The target is the cytoskeletal protein CcmA, of the bactofilin family.

Target sequence: MKPAEGSTVIGKSVVVRGDISGQEDLYLDCDIEGTITLSENRLTIGPDARIVADVTVRDLVVFGKLTGNVHASGRVDLRQSATLTGDIVAGRLSIEESAMLKGRVELKSGLGQSASQTASSPAAETPETLVLQPKA

Starting binder sequence: HNNSLPTLIVRLYFERELKDGSILEGATTLIFRRKGKDRSKALKEAIKAAKEAFAEEVEEAEKQQ

Predicted complex (target, then binder):
Amino acid sequence: MKPAEGSTVIGKSVVVRGDISGQEDLYLDCDIEGTITLSENRLTIGPDARIVADVTVRDLVVFGKLTGNVHASGRVDLRQSATLTGDIVAGRLSIEESAMLKGRVELKSGLGQSASQTASSPAAETPETLVLQPKA
Amino acid sequence: HNNSLPTLIVRLYFERELKDGSILEGATTLIFRRKGKDRSKALKEAIKAAKEAFAEEVEEAEKQQ
């Protein structure tokens, strides 16, 4: 149906030399040269897009062409016919059958886990100071 | 009054070579403060308007030569 659902769309008649940043999901189906920063959000690169940019996102979905370095705290998905040239740092990478990736990949699978890696991240969900009430 | 934070910022850079060989540069920052799913047309129109505004600056610069 629509890979752009819930996203701001920038269509094919646009050519941007510049920087894009924001706090919402974004669907780009245009030509961009510069940088894109959506640290807490998903970026979707449409099938007619040609993006030459360094990208910092939570999640990245590529249908078109991306040249540049990618830093994704979450997932990078290369969909059918996608082409990505550059280095990727991501928590997870998924590549569909006809997609191409040329570059280096560093997967930080521990990125989504608590930084302490011990099971003692109890303060995040259960306040330990409040649980210290004498119950045994 | 309120503390309205931007949801999307688009900074555009333009350049055009003038008749005398010099380069005119410009920049425009587009700021959107309302969250929403339907800003695609508004963003596209704003980018188009910024391109047109820069084109007018180019024409004015050419007249000043």

All structures and binding effects described here are computed predictions, not experimental measurements.

The first mutant, L8H, alters a leucine in the binder's first strand that only grazes target I20, S21, G22 and E24. Predicted target engagement is reduced relative to the starting design, which remains the current lead. The mutant cannot be placed reliably, perhaps because a polar ring suits this partly apolar site poorly.

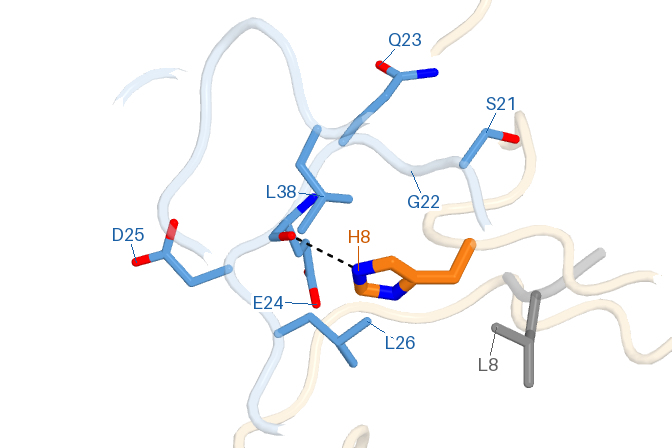
L8H near target S21, G22, E24 and L26, with the old side chain gray, the new one orange and target residues blue. These views use one predicted model apiece and draw its polar contacts as dashes; the text follows the consensus of the predictions, so the two can differ.

R11D reverses the charge of a strand residue whose backbone pairs with target D19. Set against the current lead, its modelled binding is about the same, and it is not retained. The pairing survives, although binder L12 loses its packing on target V16. The contact at position 11 probably depends mostly on the main chain.

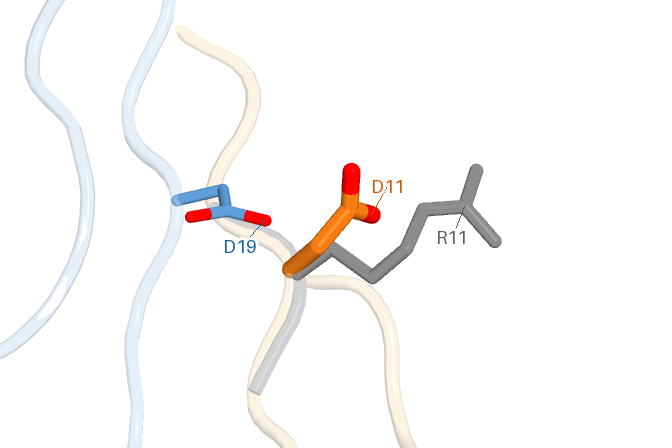
R11D beside target D19, with the old binder superposed on the new pose.

S40M replaces a helix serine in marginal contact with target V9. Were the binder to take it on, the expected result would be weaker binding. No dependable pose emerges, and methionine may be too long for the space.

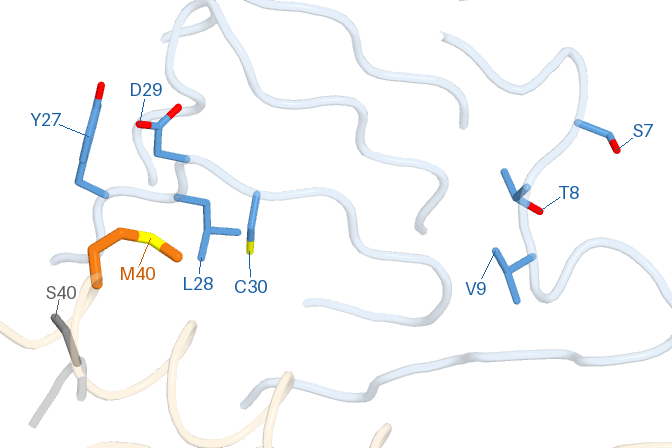
S40M near target T8, V9 and Y27.

L8I substitutes an isomer for the leucine lying loosely against target I20 to G22. Computed engagement falls below that of the current lead. The complex is again uncertain, suggesting that position 8 depends on shape as well as hydrophobicity.

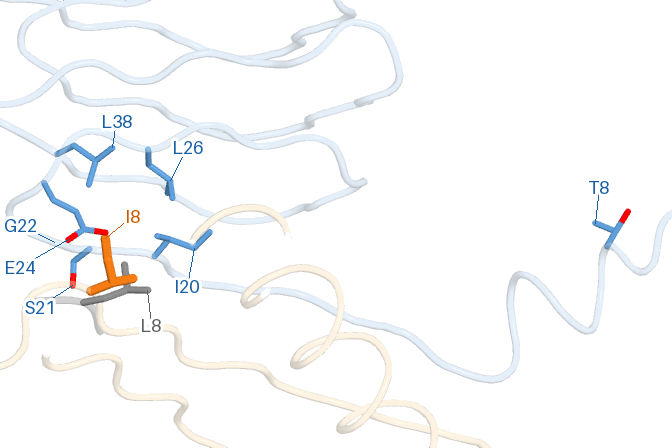
L8I among target I20, G22, E24 and L26.

E15D/G36S/L43I changes a strand glutamate salt-bridged to target R17, a loop glycine brushing target T8 and E24, and a helix leucine resting on target I10. Its predicted binding is far superior, and it becomes the current lead. D15 keeps the salt bridge and I43 the packing, while S36 adds a backbone hydrogen bond to target T8. That bond may anchor the loop, but no single mutation can be credited.

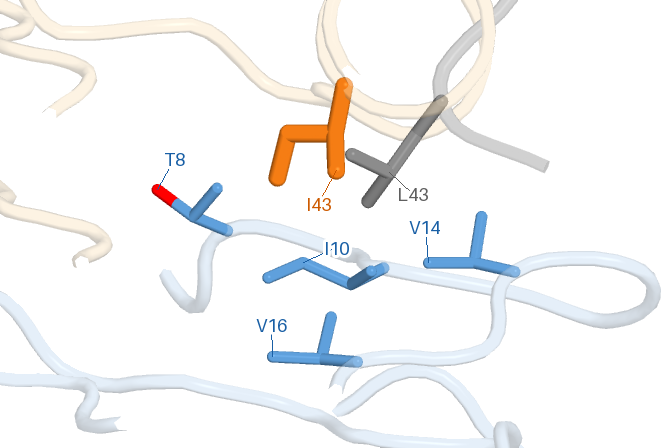
L43I near target T8, I10, V14 and V16.

I43E introduces an acid where the binder's helix meets target I10. Adopting it would bring a large predicted loss of binding. No reliable pose is found; since leucine and isoleucine both pack here, the likely cause is the cost of burying a charge against a hydrophobic surface.

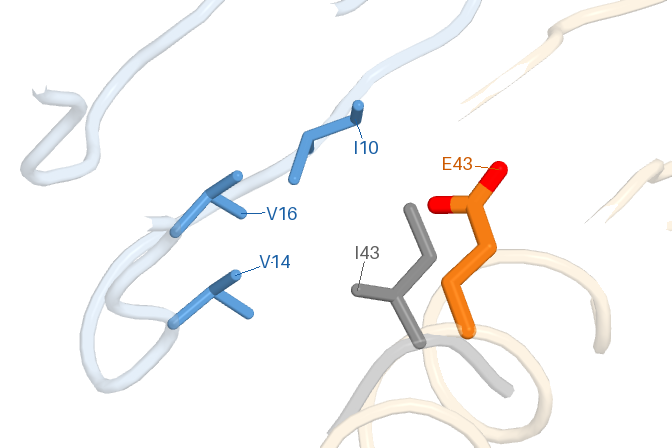
I43E superposed on the earlier pose, near target I10, V14 and V16.

L12S shortens a strand leucine that packs against target V16. Modelled engagement improves, and the mutation is carried forward. S12 only skims target V16, R17 and G18, but binder V10 now packs against target V16. The smaller residue may let the strand settle closer.

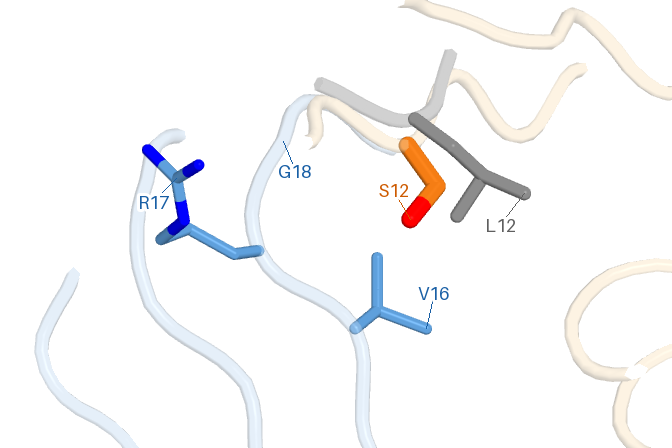
L12S beside target V16, R17 and G18.

D38Y replaces a loop aspartate lying against target V9. Compared with the current lead, its predicted binding is far inferior. Tyrosine keeps the packing, and binder K35 gains a hydrogen bond to the backbone of target G6, so the contacts do not explain the decline.

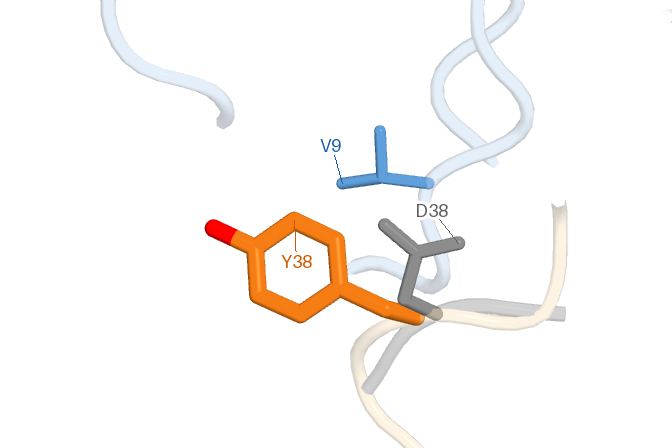
D38Y beside target V9.

S12L/S36G/D38G alters a serine grazing target V16 to G18, a serine bonded through the backbone to target T8, and the aspartate on target V9. Together these mutations would be expected to weaken binding greatly. L12 remains peripheral, and neither glycine holds a steady contact. Binder L8 and V10 lose their packing on target L26 and V16, and binder K37 its backbone pairing with target V9. New hydrogen bonds from binder T7, K35 and S40 apparently cannot compensate, possibly because the glycines loosen the loop.

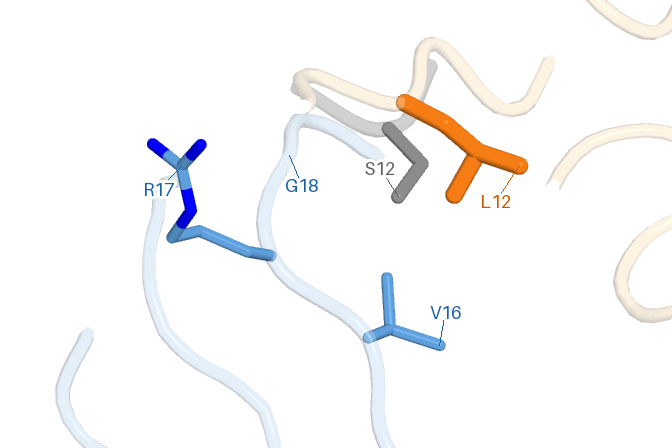
S12L beside target V16, R17 and G18.

S12F puts an aromatic ring in place of the serine near target V16 to G18. Predicted engagement is sharply reduced. The ring makes little contact, while binder V10 loses target V16 and binder Y13 loses a backbone hydrogen bond to target R17. As with leucine, bulk here seems to hinder neighbouring residues.

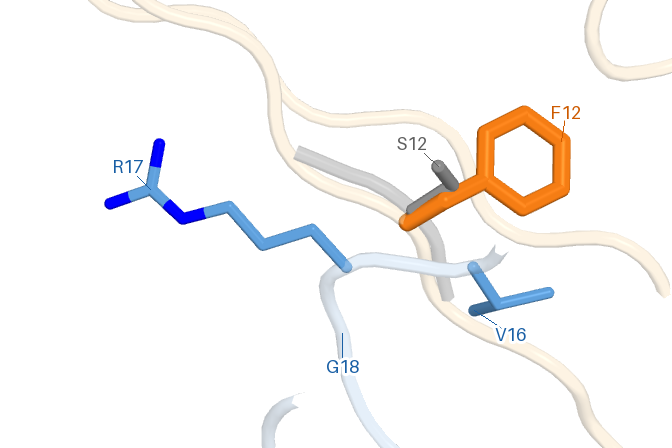
S12F beside target V16, R17 and G18.

T7N changes the strand residue whose backbone pairs with target Q23. Set against the current lead, its computed binding is superior, and it takes over as lead. The pairing persists in a shifted pose, and binder N2 and L5 gain backbone hydrogen bonds to target Q23. The benefit plausibly comes from recruiting the N-terminal loop.

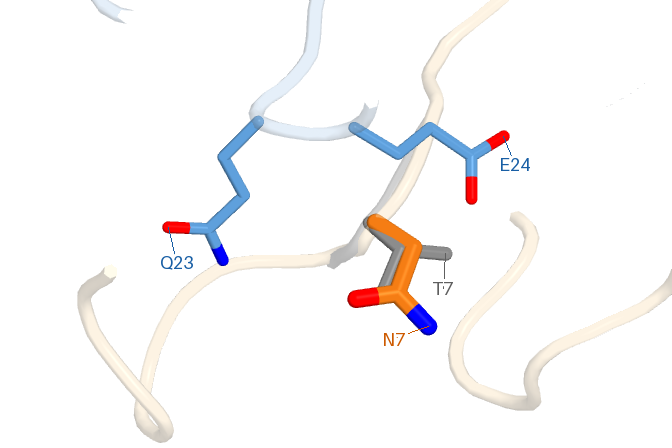
T7N near target Q23 and E24.

L8V/I9V/S12L alters strand residues that respectively pack against target L26, pair with target S21 and skim target V16 to G18. Were the binder to adopt all three, a large loss of binding is predicted. In a different pose, binder V8 rests on target E24, binder V9 keeps its pairing and L12 makes little contact. Both the lost L26 contact and the bulk at position 12 may contribute.

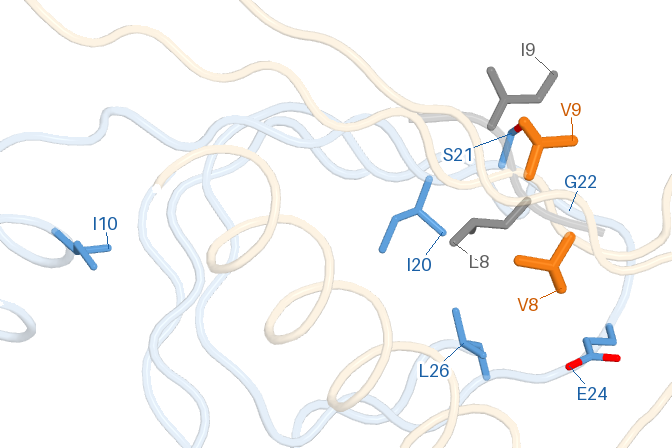
L8V/I9V near target I20, S21, E24 and L26.

L8N/I9V/K37W replaces the leucine on target L26 and two residues that pair with the backbones of target S21 and V9. Modelled engagement is greatly reduced, and the binder has no well-defined placement. A polar residue at position 8 is a plausible cause, although the mutations cannot be separated.

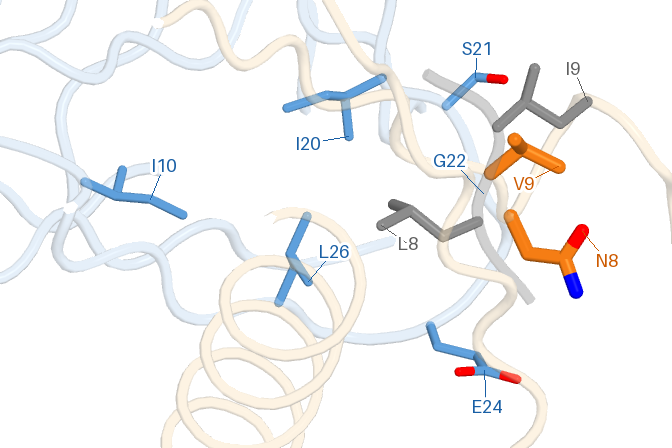
L8N/I9V near target I20, S21, E24 and L26.

R11T/F14W/K44R changes the arginine paired with target D19, a strand phenylalanine brushing target R17, and a helix lysine against target S13. Its predicted binding proves far inferior to the current lead's. Those contacts persist and R44 adds a hydrogen bond to the backbone of target K12, but the pose shifts and binder Y13 loses a backbone hydrogen bond to target R17. The strand may be less well seated.

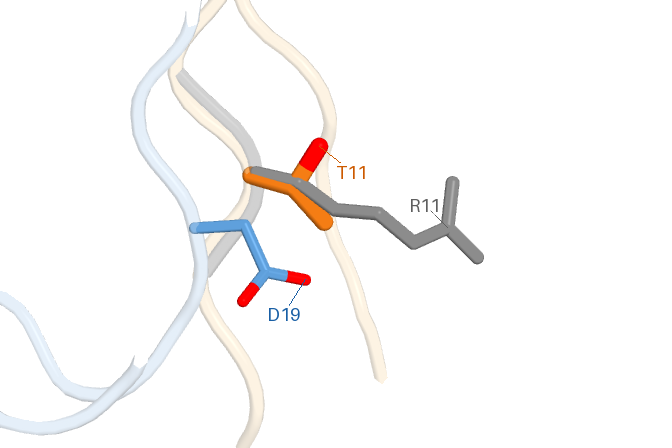
R11T beside target D19.

D38R reverses the charge of the loop residue on target V9. The expected result is much weaker binding. Arginine scarcely reaches that valine, so its length or charge may be unsuitable for this loop.

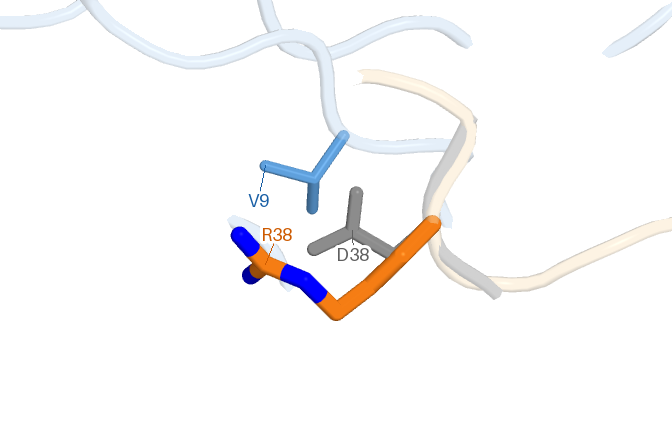
D38R beside target V9, with the old binder superposed on the new pose.

D38G removes the same side chain from target V9, this time as a single mutation. Computed engagement drops steeply. Glycine retains little contact, yet tyrosine kept the packing and also fared badly, which suggests that aspartate additionally helps shape the loop before the helix.

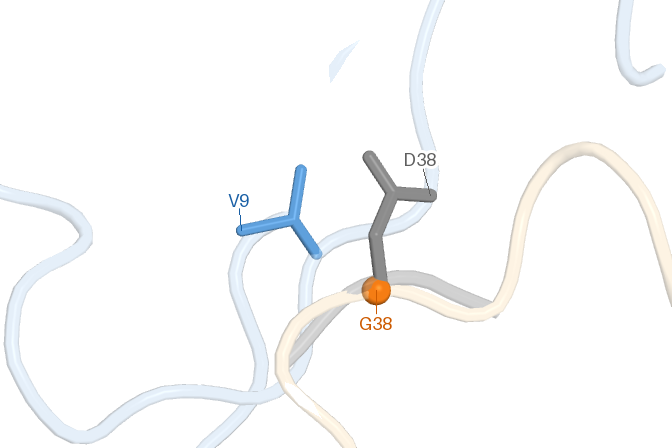
D38G beside target V9.

R11Q/Y13R/S40K alters the arginine paired with target D19, the serine bonded to the backbone of target G11, and a tyrosine that pairs with target R17, lies across R17 to D19 and hydrogen-bonds to D19. Against the current lead, its modelled binding is far inferior. No trustworthy pose results; loss of the ring and crowding at position 40 are both possible causes.

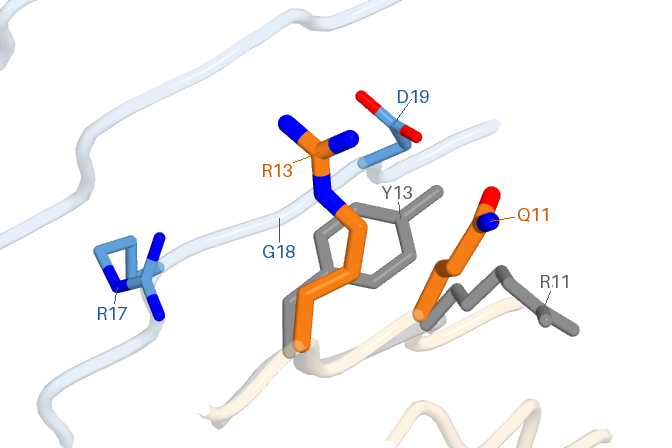
R11Q/Y13R superposed on the earlier pose, near target R17, G18 and D19.

N2D/N7Q/S36I changes two asparagines with backbone hydrogen bonds to target Q23 and the serine bonded to target T8. Taking these on would bring a predicted loss of binding. Q7 and I36 keep their bonds, but the pose shifts and D2 only brushes target Q23, which may indicate a looser N terminus.

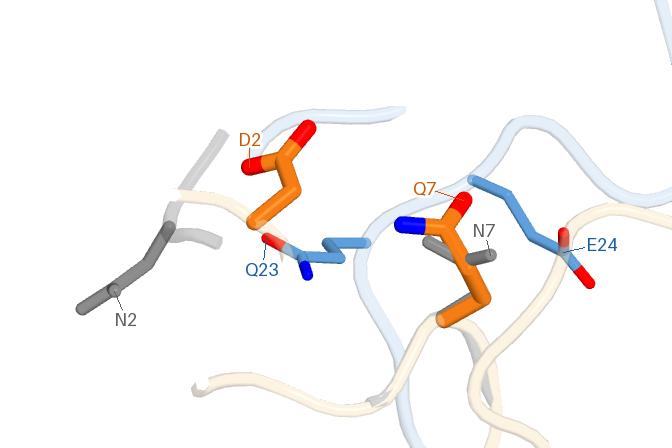
N2D/N7Q near target Q23 and E24.

D38Y again replaces the aspartate on target V9, now in a binder carrying N7. Predicted engagement is greatly reduced. Tyrosine still packs against the valine, so the cause probably lies beyond that contact.

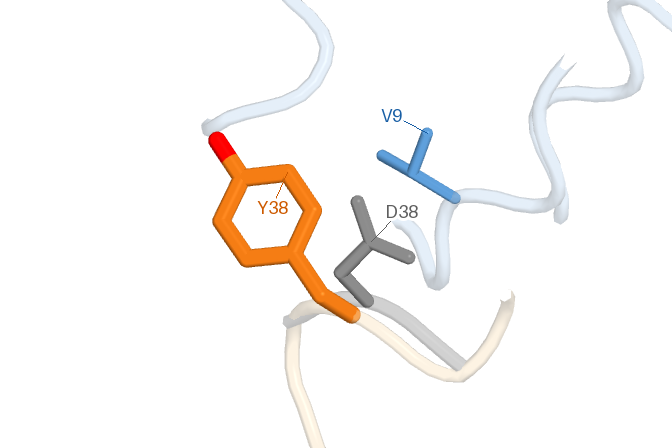
D38Y beside target V9.

The best design overall carries T7N/L12S/E15D/G36S/L43I. It is predicted to bind far better than the starting design, with a confidently modelled interface.

Final binder sequence: HNNSLPNLIVRSYFDRELKDGSILEGATTLIFRRKSKDRSKAIKEAIKAAKEAFAEEVEEAEKQQ

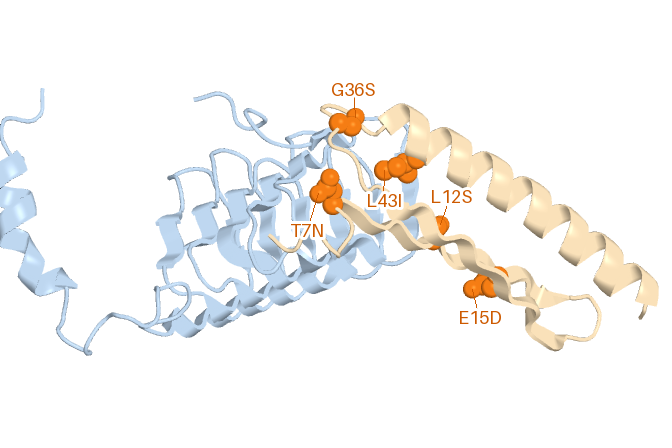
The final complex, with the target pale blue, the binder pale orange and side chains that differ from the start as orange spheres.

The predictions favour a binder whose strand pairs through the backbones of positions 7, 9, 11 and 13 with target Q23, S21, D19 and R17. Along this strand they prefer asparagine at 7, with the N-terminal loop also engaging target Q23, and leucine at 8 against target L26. A small residue at 12 appears to let binder V10 reach target V16 as well as I20. The best design also keeps tyrosine at 13 across target R17 to D19 and an acid at 15 opposite target R17, although neither position is varied alone.

A second contact region runs from binder positions 36 to 44, along target T8 to S13. Here the predictions favour aspartate at 38, a small serine at 40 and an aliphatic residue at 43 on target I10. These are accompanied by binder S36 bonded to target T8, the backbones of binder K37 and R39 paired with target V9, and a salt bridge from R39 to target E24. The predictions disfavour polar or β-branched replacements at 8, bulk at 12 or 40, an acid at 43, and every tested substitution of binder D38, even one that preserves its contact.